# Minibinder design against a Methanocella flavodoxin domain-containing protein

Target sequence: MKTIIVCVSESHGNTMKVAKAMAEVLDAPVVSPEEFDAGKAGEYDLIGLGSGIYKGKHHKSILELAEKLPEPDEEQDKSVFIFSTAGKGDINQHRHLNLIISKKGYRNAGEFICKGWDTAGLFKYIGGINKGLPNRAMIEQARDFAKTLRA

Starting binder: LGPPPSEENKRLFQRPVELSVREWVQDQKDAIRILKNERGWSVQTLKNLLLKDLGEAGEDYKELIEFYEVDWERIEEVFREAFDEVVRQV

Modelled complex:
Amino acid sequence: MKTIIVCVSESHGNTMKVAKAMAEVLDAPVVSPEEFDAGKAGEYDLIGLGSGIYKGKHHKSILELAEKLPEPDEEQDKSVFIFSTAGKGDINQHRHLNLIISKKGYRNAGEFICKGWDTAGLFKYIGGINKGLPNRAMIEQARDFAKTLRA
Amino acid sequence: LGPPPSEENKRLFQRPVELSVREWVQDQKDAIRILKNERGWSVQTLKNLLLKDLGEAGEDYKELIEFYEVDWERIEEVFREAFDEVVRQV
């Protein structure tokens, strides 16, 4: 199973920590949306898409990349998994990316959500929330999630 | 981003963006409570700061907003409703 992980990680590096842990388990490169050629998506059986959550949705670069993905052939079993880090960490924050991926015809192989240090919005004026997250246990959960994707 | 969405997929994001804005404002509740009630910041200052963040999102996601024809004026109305609701809760 050939896998690639596409990740945008800004602010505190939270999402990249998660992406790298999963990449080790999946034996996959981690690239930015700018480094990934959407036209070559057919070379991969599994594509990971992840970023921090901004105003309730994934980073624009991840959403735009997803929109550029080619529709897989009906005979191809092409899958996407979705991941994020956020202050609250709610599955509903994946809804926009899920809508695009479903419209394109990719199977959802799974989703991983992790709390992270968040100083966005008004939180910066009270010192942020979740300082120190993701912690080691959460990174191990990311590895465990990635093990479920290996087939 | 390529050709416009089909008629079926036009405005695919209108309701999801409305929901995410309501949830985003609700997620600010603890910060609003602390800044307003414990530190004496005015409600209008808190509203203006979050409106600025919403405006930045409008610029950051501009291509997707145009592609899916998201009614941004409606999104701003949703923000105001959600903000007023949170202020009543704190």

All structures and binding effects here are computed estimates that only experiments could confirm.

## 1. Phe67 to His

Binder Phe67, in the second helix, lay against target Glu67. With His there, the mutant was predicted to perform like the starting design, which remained the reference. Histidine hydrogen-bonded to the glutamate, apparently an even trade for the aromatic contact.

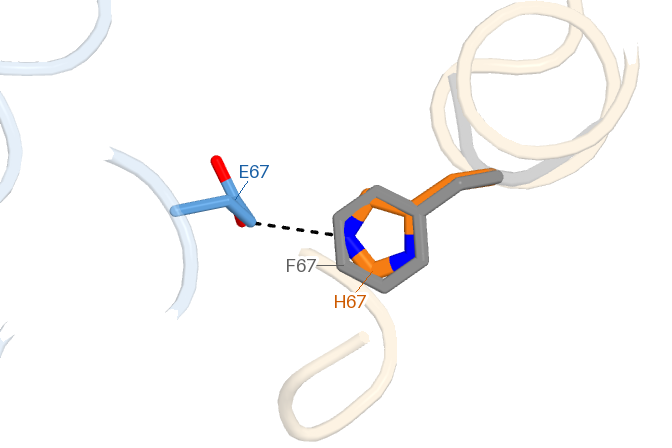
Phe67 to His beside target Glu67, with the old side chain gray, the new one orange and target residues blue. The close-ups each come from a single predicted structure, whose polar contacts are dashed; the discussion ignores those that don't recur across predictions.

## 2. Leu12 to Glu, Val17 to Asp

In the binder's first helix, Leu12 rested on target Leu99 and Val17 grazed target His96. Introducing Glu and Asp increased predicted affinity, and this mutant became the reference. Glu12 kept the Leu99 contact and formed a salt bridge with target Lys103, while Asp17 paired with target Lys57 and hydrogen-bonded to His96. Acids probably suited this basic surface, though their separate contributions were unresolved.

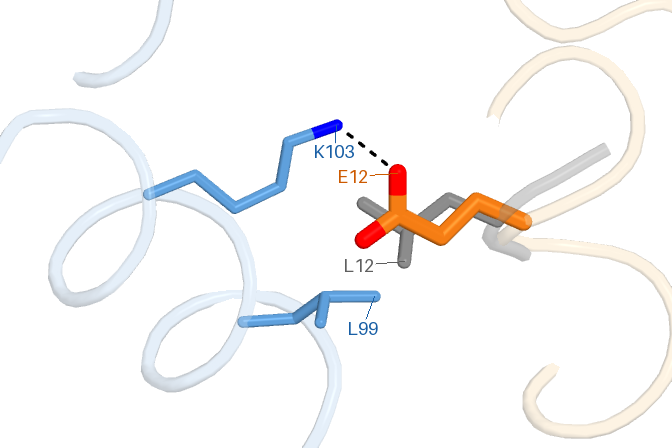
Leu12 to Glu with target Leu99 and Lys103.

## 3. Asp17 to Leu, Arg39 to Glu, Leu46 to Asp

Binder Asp17 engaged target Lys57 and His96, Arg39 hydrogen-bonded to the backbone of target Tyr125, and Leu46 covered target Leu122. Between the reference and this triple mutant, the predictions favored the reference by far. The mutant could not be placed reliably. Losing polar partners or putting a charge against a leucine could each have contributed.

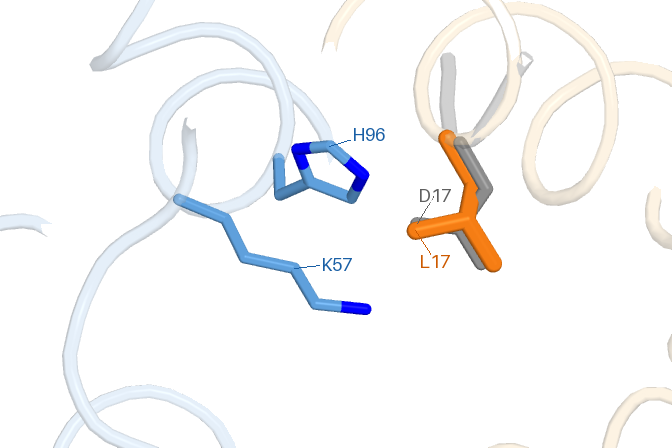
Asp17 to Leu, overlaid on the reference pose, with target Lys57 and His96.

## 4. Phe13 to Ile, Pro16 to Glu, Asp17 to Arg

Binder Phe13 spanned target His96, Leu99 and Ile100, Pro16 touched target Arg95 and His96, and Asp17 paired with target Lys57. Modelled engagement was reduced relative to the reference. Ile13 no longer reached Ile100, Glu16 kept proline's neighbors, and Arg17 put a positive charge beside Lys57. Repulsion was a plausible cause, but was not tested alone.

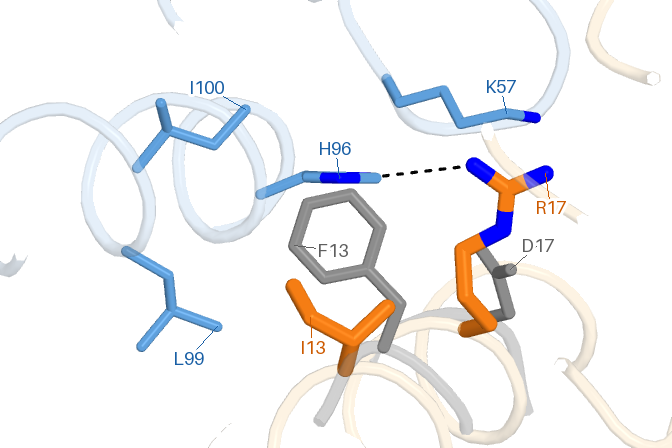
Asp17 to Arg and Phe13 to Ile with target Lys57, His96, Leu99 and Ile100.

## 5. Glu63 to Arg

Binder Glu63 sat near a like charge, target Glu64. The Arg mutant was predicted to underperform the reference badly. Arginine found no stable partner, and binder Glu12 lost its salt bridge to target Lys103. The local contacts did not explain so large a drop.

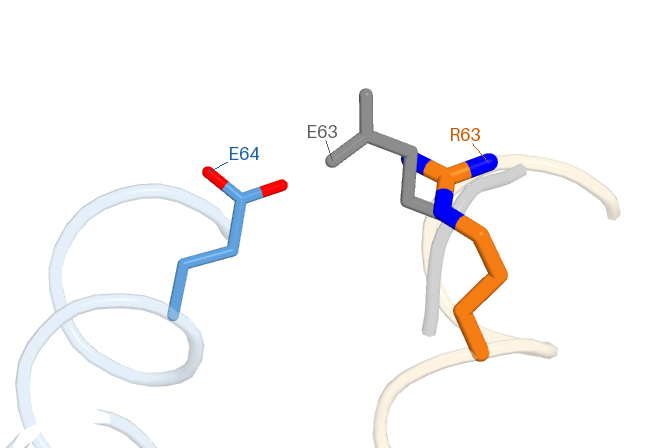
Glu63 to Arg near target Glu64.

## 6. Glu12 to Leu, Asp27 to Glu, Asp60 to Glu

Binder Glu12 paired with target Lys103, Asp27 leaned on target Lys88, and Asp60 made a backbone hydrogen bond to target Lys60. Together, the substitutions sharply decreased predicted affinity. Both new glutamates kept the old contacts, and Glu27 added a hydrogen bond to target Gln93. Leu12 lost Lys103 and only brushed target Leu99, making it a suspect, though an unproven one.

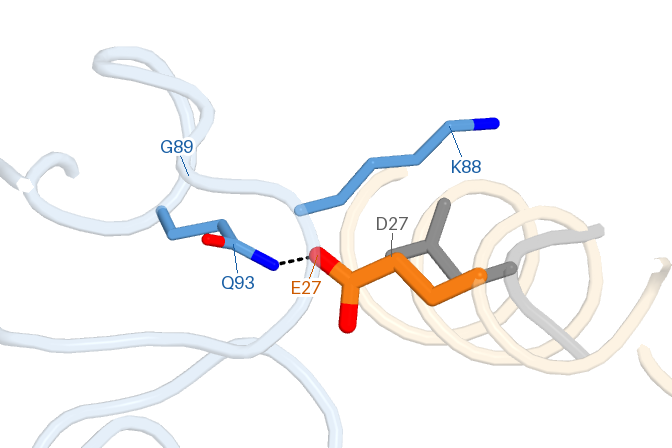
Asp27 to Glu with target Lys88, Gly89 and Gln93.

## 7. Asp27 to Ser, Leu64 to Lys

Binder Asp27 contacted target Lys88, while Leu64 nestled against target Leu63 and Glu64. Of the reference and the double mutant, the reference was by far the better predicted binder. Ser27 lost Lys88, and Lys64 exchanged leucine's packing for a salt bridge with Glu64. That exposed ion pair may have been poor compensation for both losses.

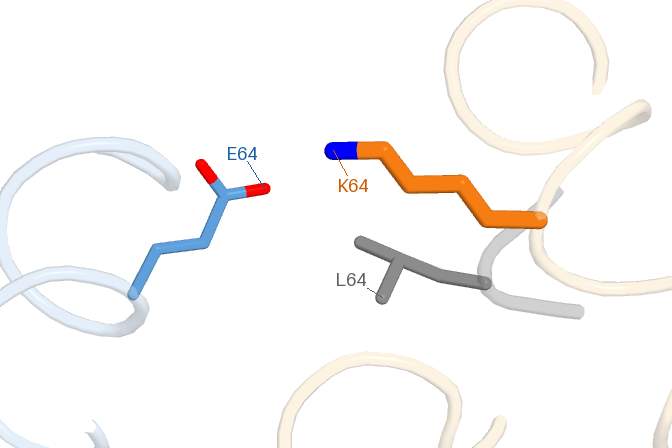
Leu64 to Lys near target Glu64, with the old binder overlaid on the new pose.

## 8. Leu35 to Glu

Binder Leu35, late in the first helix, lay against target Leu122, Tyr125 and Ile126. With Glu there, computed engagement fell far below the reference, and no dependable binding pose emerged. A carboxylate on this hydrophobic patch would have to shed water without gaining a counter-charge, which likely explained the loss.

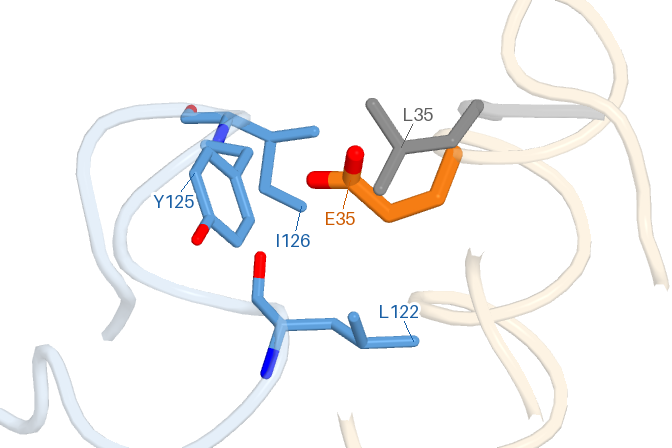
Leu35 to Glu, overlaid on the reference pose, with target Leu122, Tyr125 and Ile126.

## 9. Ser20 to Asn, Gln28 to Leu

Binder Ser20 hydrogen-bonded to target Arg95 and the Gly56 backbone. Binder Gln28 bonded to the backbone of target Leu122 and touched Phe123. The mutant was predicted to trail the reference by a wide margin, and its placement was uncertain. Asparagine may have crowded a tight spot, and leucine's side chain cannot hydrogen-bond, so either could have mattered.

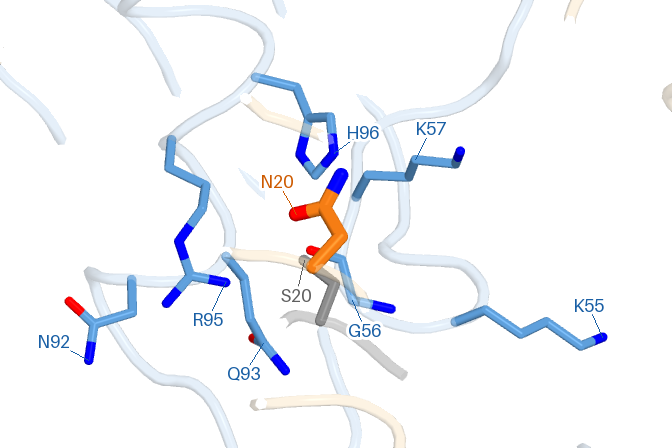
Ser20 to Asn, overlaid on the reference pose, among target Lys55, Gly56, Lys57, Arg95 and His96.

## 10. Tyr61 to Gln

Binder Tyr61, in the second helix, contacted target Lys57, His59, Lys60 and Leu63 and hydrogen-bonded to the backbone at His58 and Lys60. Introducing Gln greatly decreased predicted affinity. Only packing against Lys60 survived, suggesting that this site needed tyrosine's broad ring and hydroxyl to combine shape fit with backbone bonding.

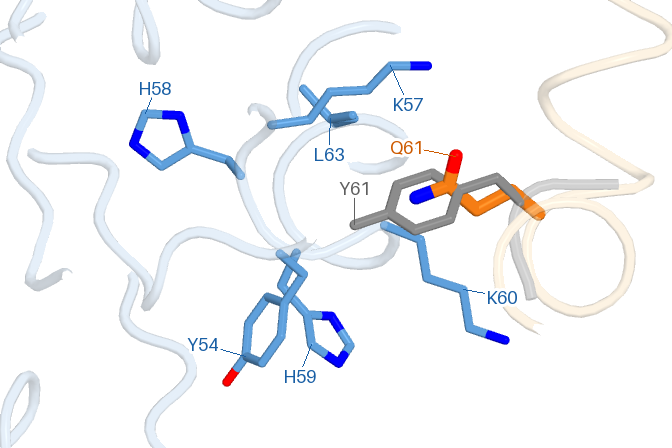
Tyr61 to Gln among target Tyr54, Lys57, His58, His59, Lys60 and Leu63.

## 11. Asp53 to Asn, Phe67 to Leu

Binder Asp53 skimmed target Lys55, Gly121 and Lys124, and Phe67 only grazed target Glu67. Of the two designs, the reference was expected to bind far better. The mutant had no convincing docked position. Removing an acid near two lysines may have hurt, but such light contacts hardly explained the size of the effect.

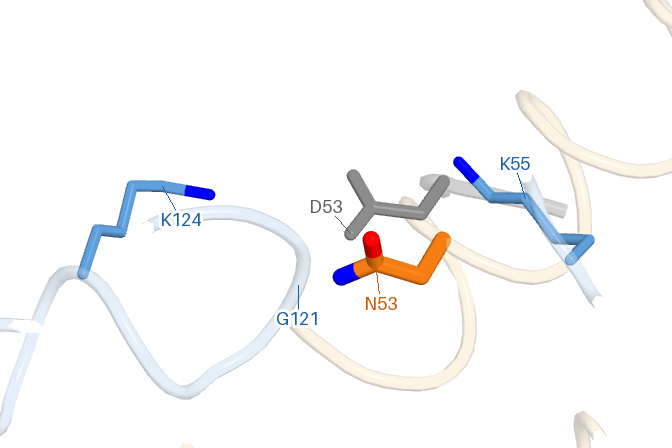
Asp53 to Asn, overlaid on the reference pose, with target Lys55, Gly121 and Lys124.

## 12. Phe67 to His

The first mutant's substitution recurred, now alongside binder Glu12 and Asp17, with Phe67 just brushing target Glu67. Predicted engagement improved, and this mutant became the reference. His67 made equally little contact, although binder Asn9 gained a hydrogen bond to target Lys103. The benefit seemed indirect and dependent on the surrounding sequence.

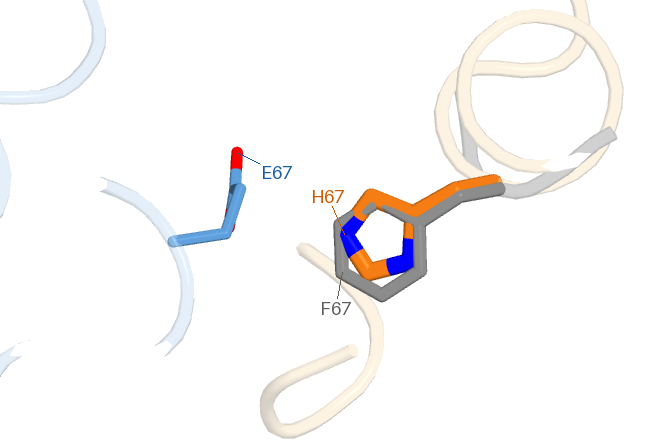
Phe67 to His beside target Glu67.

## 13. Pro3 to Lys, Asp27 to Glu

Binder Pro3, in the opening loop, had no lasting target contact, while Asp27 now formed a salt bridge with target Lys88. The mutant was predicted to perform like the reference and was not kept. Lys3 also found no partner. Glu27 still touched Lys88 but swapped the salt bridge for a hydrogen bond to target Gln93, perhaps a balanced exchange.

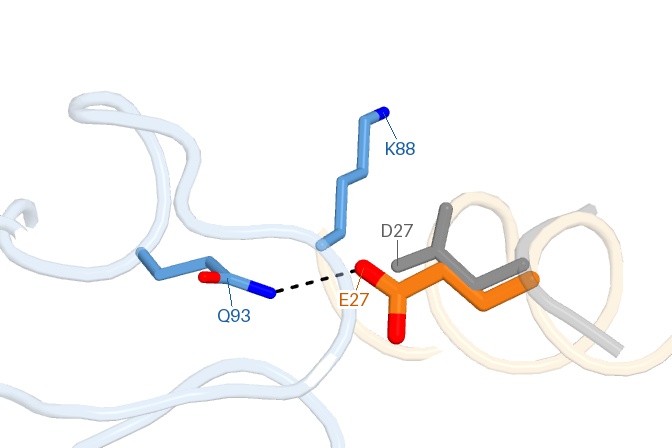
Asp27 to Glu with target Lys88 and Gln93.

## 14. Asp27 to Glu, Glu63 to Arg

Binder Asp27 paired with target Lys88, and Glu63 still faced target Glu64. Introducing both substitutions lowered predicted affinity steeply and left no trustworthy pose. Mutants 5 and 13 cast more suspicion on Arg63 than on Glu27, although neither was isolated in this background.

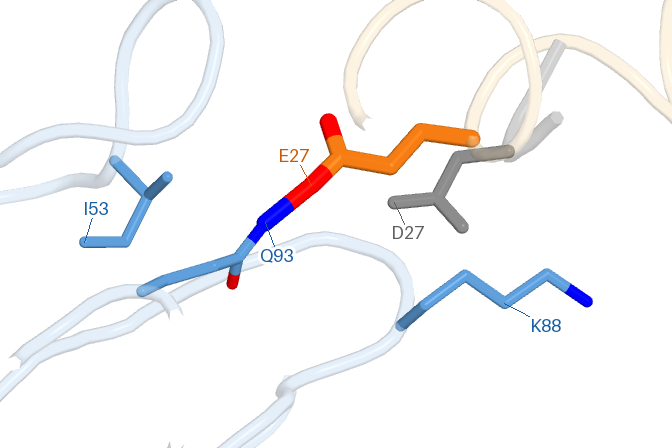
Asp27 to Glu with target Ile53, Lys88 and Gln93.

## 15. Pro16 to Tyr, Ser20 to Gly, Glu63 to Arg

Binder Pro16 touched target Arg95 and His96, Ser20 bonded to target Gly56 and Arg95, and Glu63 lay near target Glu64. Against the reference, this mutant was the better predicted binder and replaced it.

Tyr16 extended the packing to target Leu99, while Gly20 gave up serine's hydrogen bonds. This time Arg63 formed a salt bridge with Glu64, despite nearby target Lys68. Elsewhere, binder Asp53 paired with target Lys55 and binder His67 bonded to target Glu67, but binder Glu12 lost its salt bridge. A larger ring and a smaller neighbor may have reseated the binder so that arginine could pair, though no substitution could be credited alone.

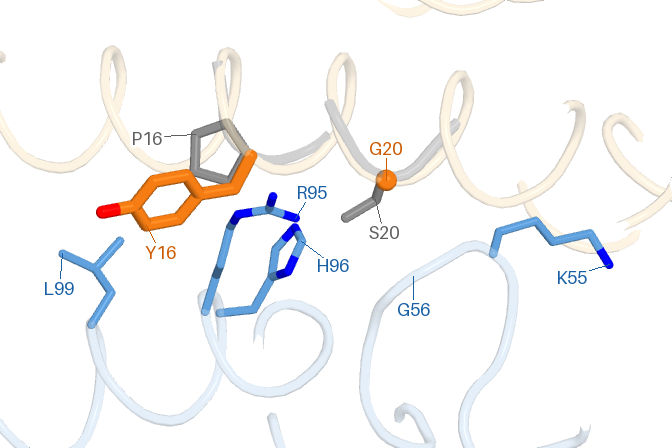
Pro16 to Tyr and Ser20 to Gly with target Lys55, Gly56, Arg95, His96 and Leu99.

## 16. Asp17 to Thr, Arg63 to Ala, His67 to Asn

Binder Asp17 and Arg63 formed salt bridges with target Lys57 and Glu64, respectively, and His67 hydrogen-bonded to target Glu67. Modelled engagement dropped below the reference. Thr17 kept aspartate's hydrogen bonds to target His96 but lost Lys57, while Ala63 and Asn67 scarcely reached their partners. The combined loss of polar pairings probably accounted for the decline.

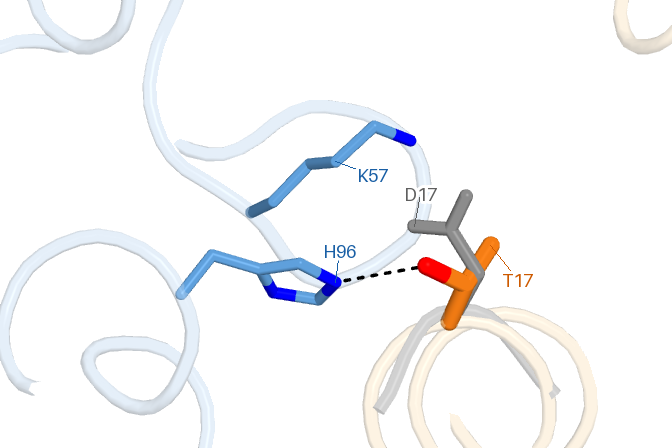
Asp17 to Thr with target Lys57 and His96.

## 17. Leu49 to Tyr, Leu50 to Met

Binder Leu49 and Leu50 both covered target Leu122, and Leu49 also touched Tyr125. The mutant was predicted to match the reference, which was retained. Both replacements preserved that packing, and Tyr49 added contact with target Gly121 and a hydrogen bond to Lys124. Binder Gln28 and Ile32 lost their hold on Leu122, possibly cancelling the gains.

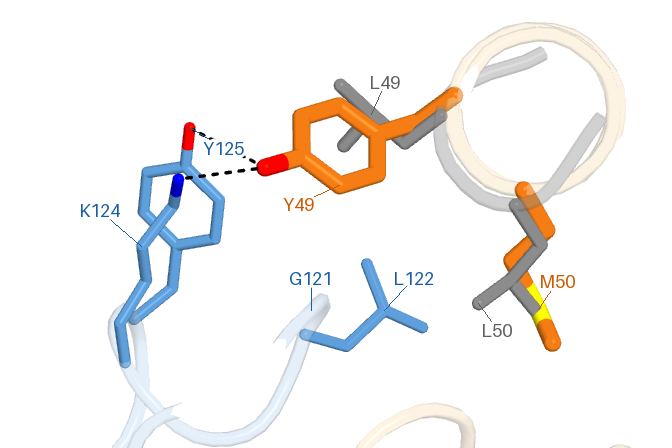
Leu49 to Tyr and Leu50 to Met with target Gly121, Leu122, Lys124 and Tyr125.

## 18. Asp60 to Asn

Binder Asp60 made only glancing contact with target Lys60. Introducing Asn left predicted affinity essentially unchanged, and the reference stood. Asn60 made a backbone hydrogen bond to Lys60, and the side-chain charge appeared to matter little.

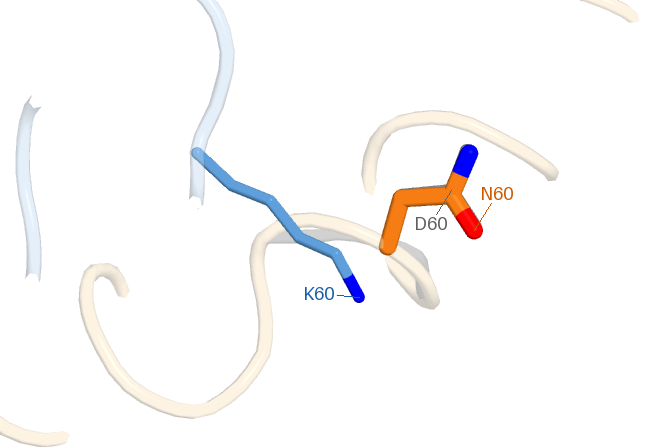
Asp60 to Asn beside target Lys60.

## The best design and what the target favored

Mutant 15 was the best overall, predicted to bind far better than the starting design through a confidently modelled interface. It carried Glu12, Tyr16, Asp17, Gly20, Arg63 and His67.

Final binder: LGPPPSEENKREFQRYDELGVREWVQDQKDAIRILKNERGWSVQTLKNLLLKDLGEAGEDYKRLIEHYEVDWERIEEVFREAFDEVVRQV

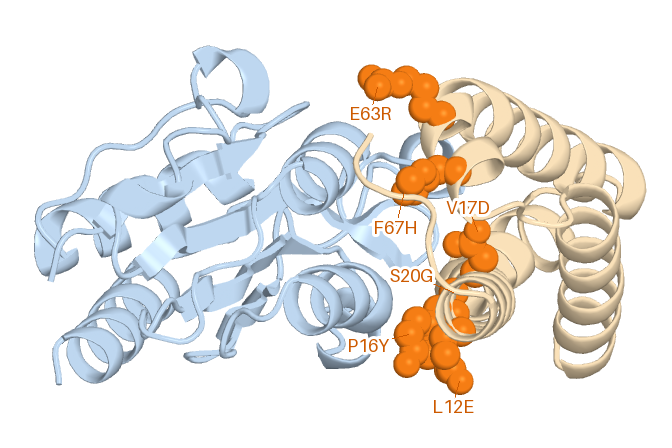
The final complex, with the target pale blue, the binder pale orange and side chains that differ from the start as orange spheres.

The predictions favored two anchors, each supported by a single substitution: hydrophobic binder Leu35 on target Leu122, Tyr125 and Ile126, and aromatic binder Tyr61 along target Lys57 to Lys60. Nonpolar binder residues at 46, 49 and 50 completed the first patch, where extra bulk brought no net gain.

Evidence elsewhere came mostly from combined substitutions. The preferred designs had acids at binder positions 12, 17, 27 and 53, near target Lys103, Lys57, Lys88 and Lys55, and a leucine at 64 against target Leu63. The best also had aromatics at 13 and 16 over target His96 and Leu99, with a small residue at 20. Binder His67 helped only once Glu12 and Asp17 were present, and Arg63 was favored only alongside Tyr16 and Gly20.

The predictions argued against placing charge on the hydrophobic patch, replacing Tyr61 with a smaller polar residue, removing the acid facing target Lys57, or assuming that an opposite charge would find its partner.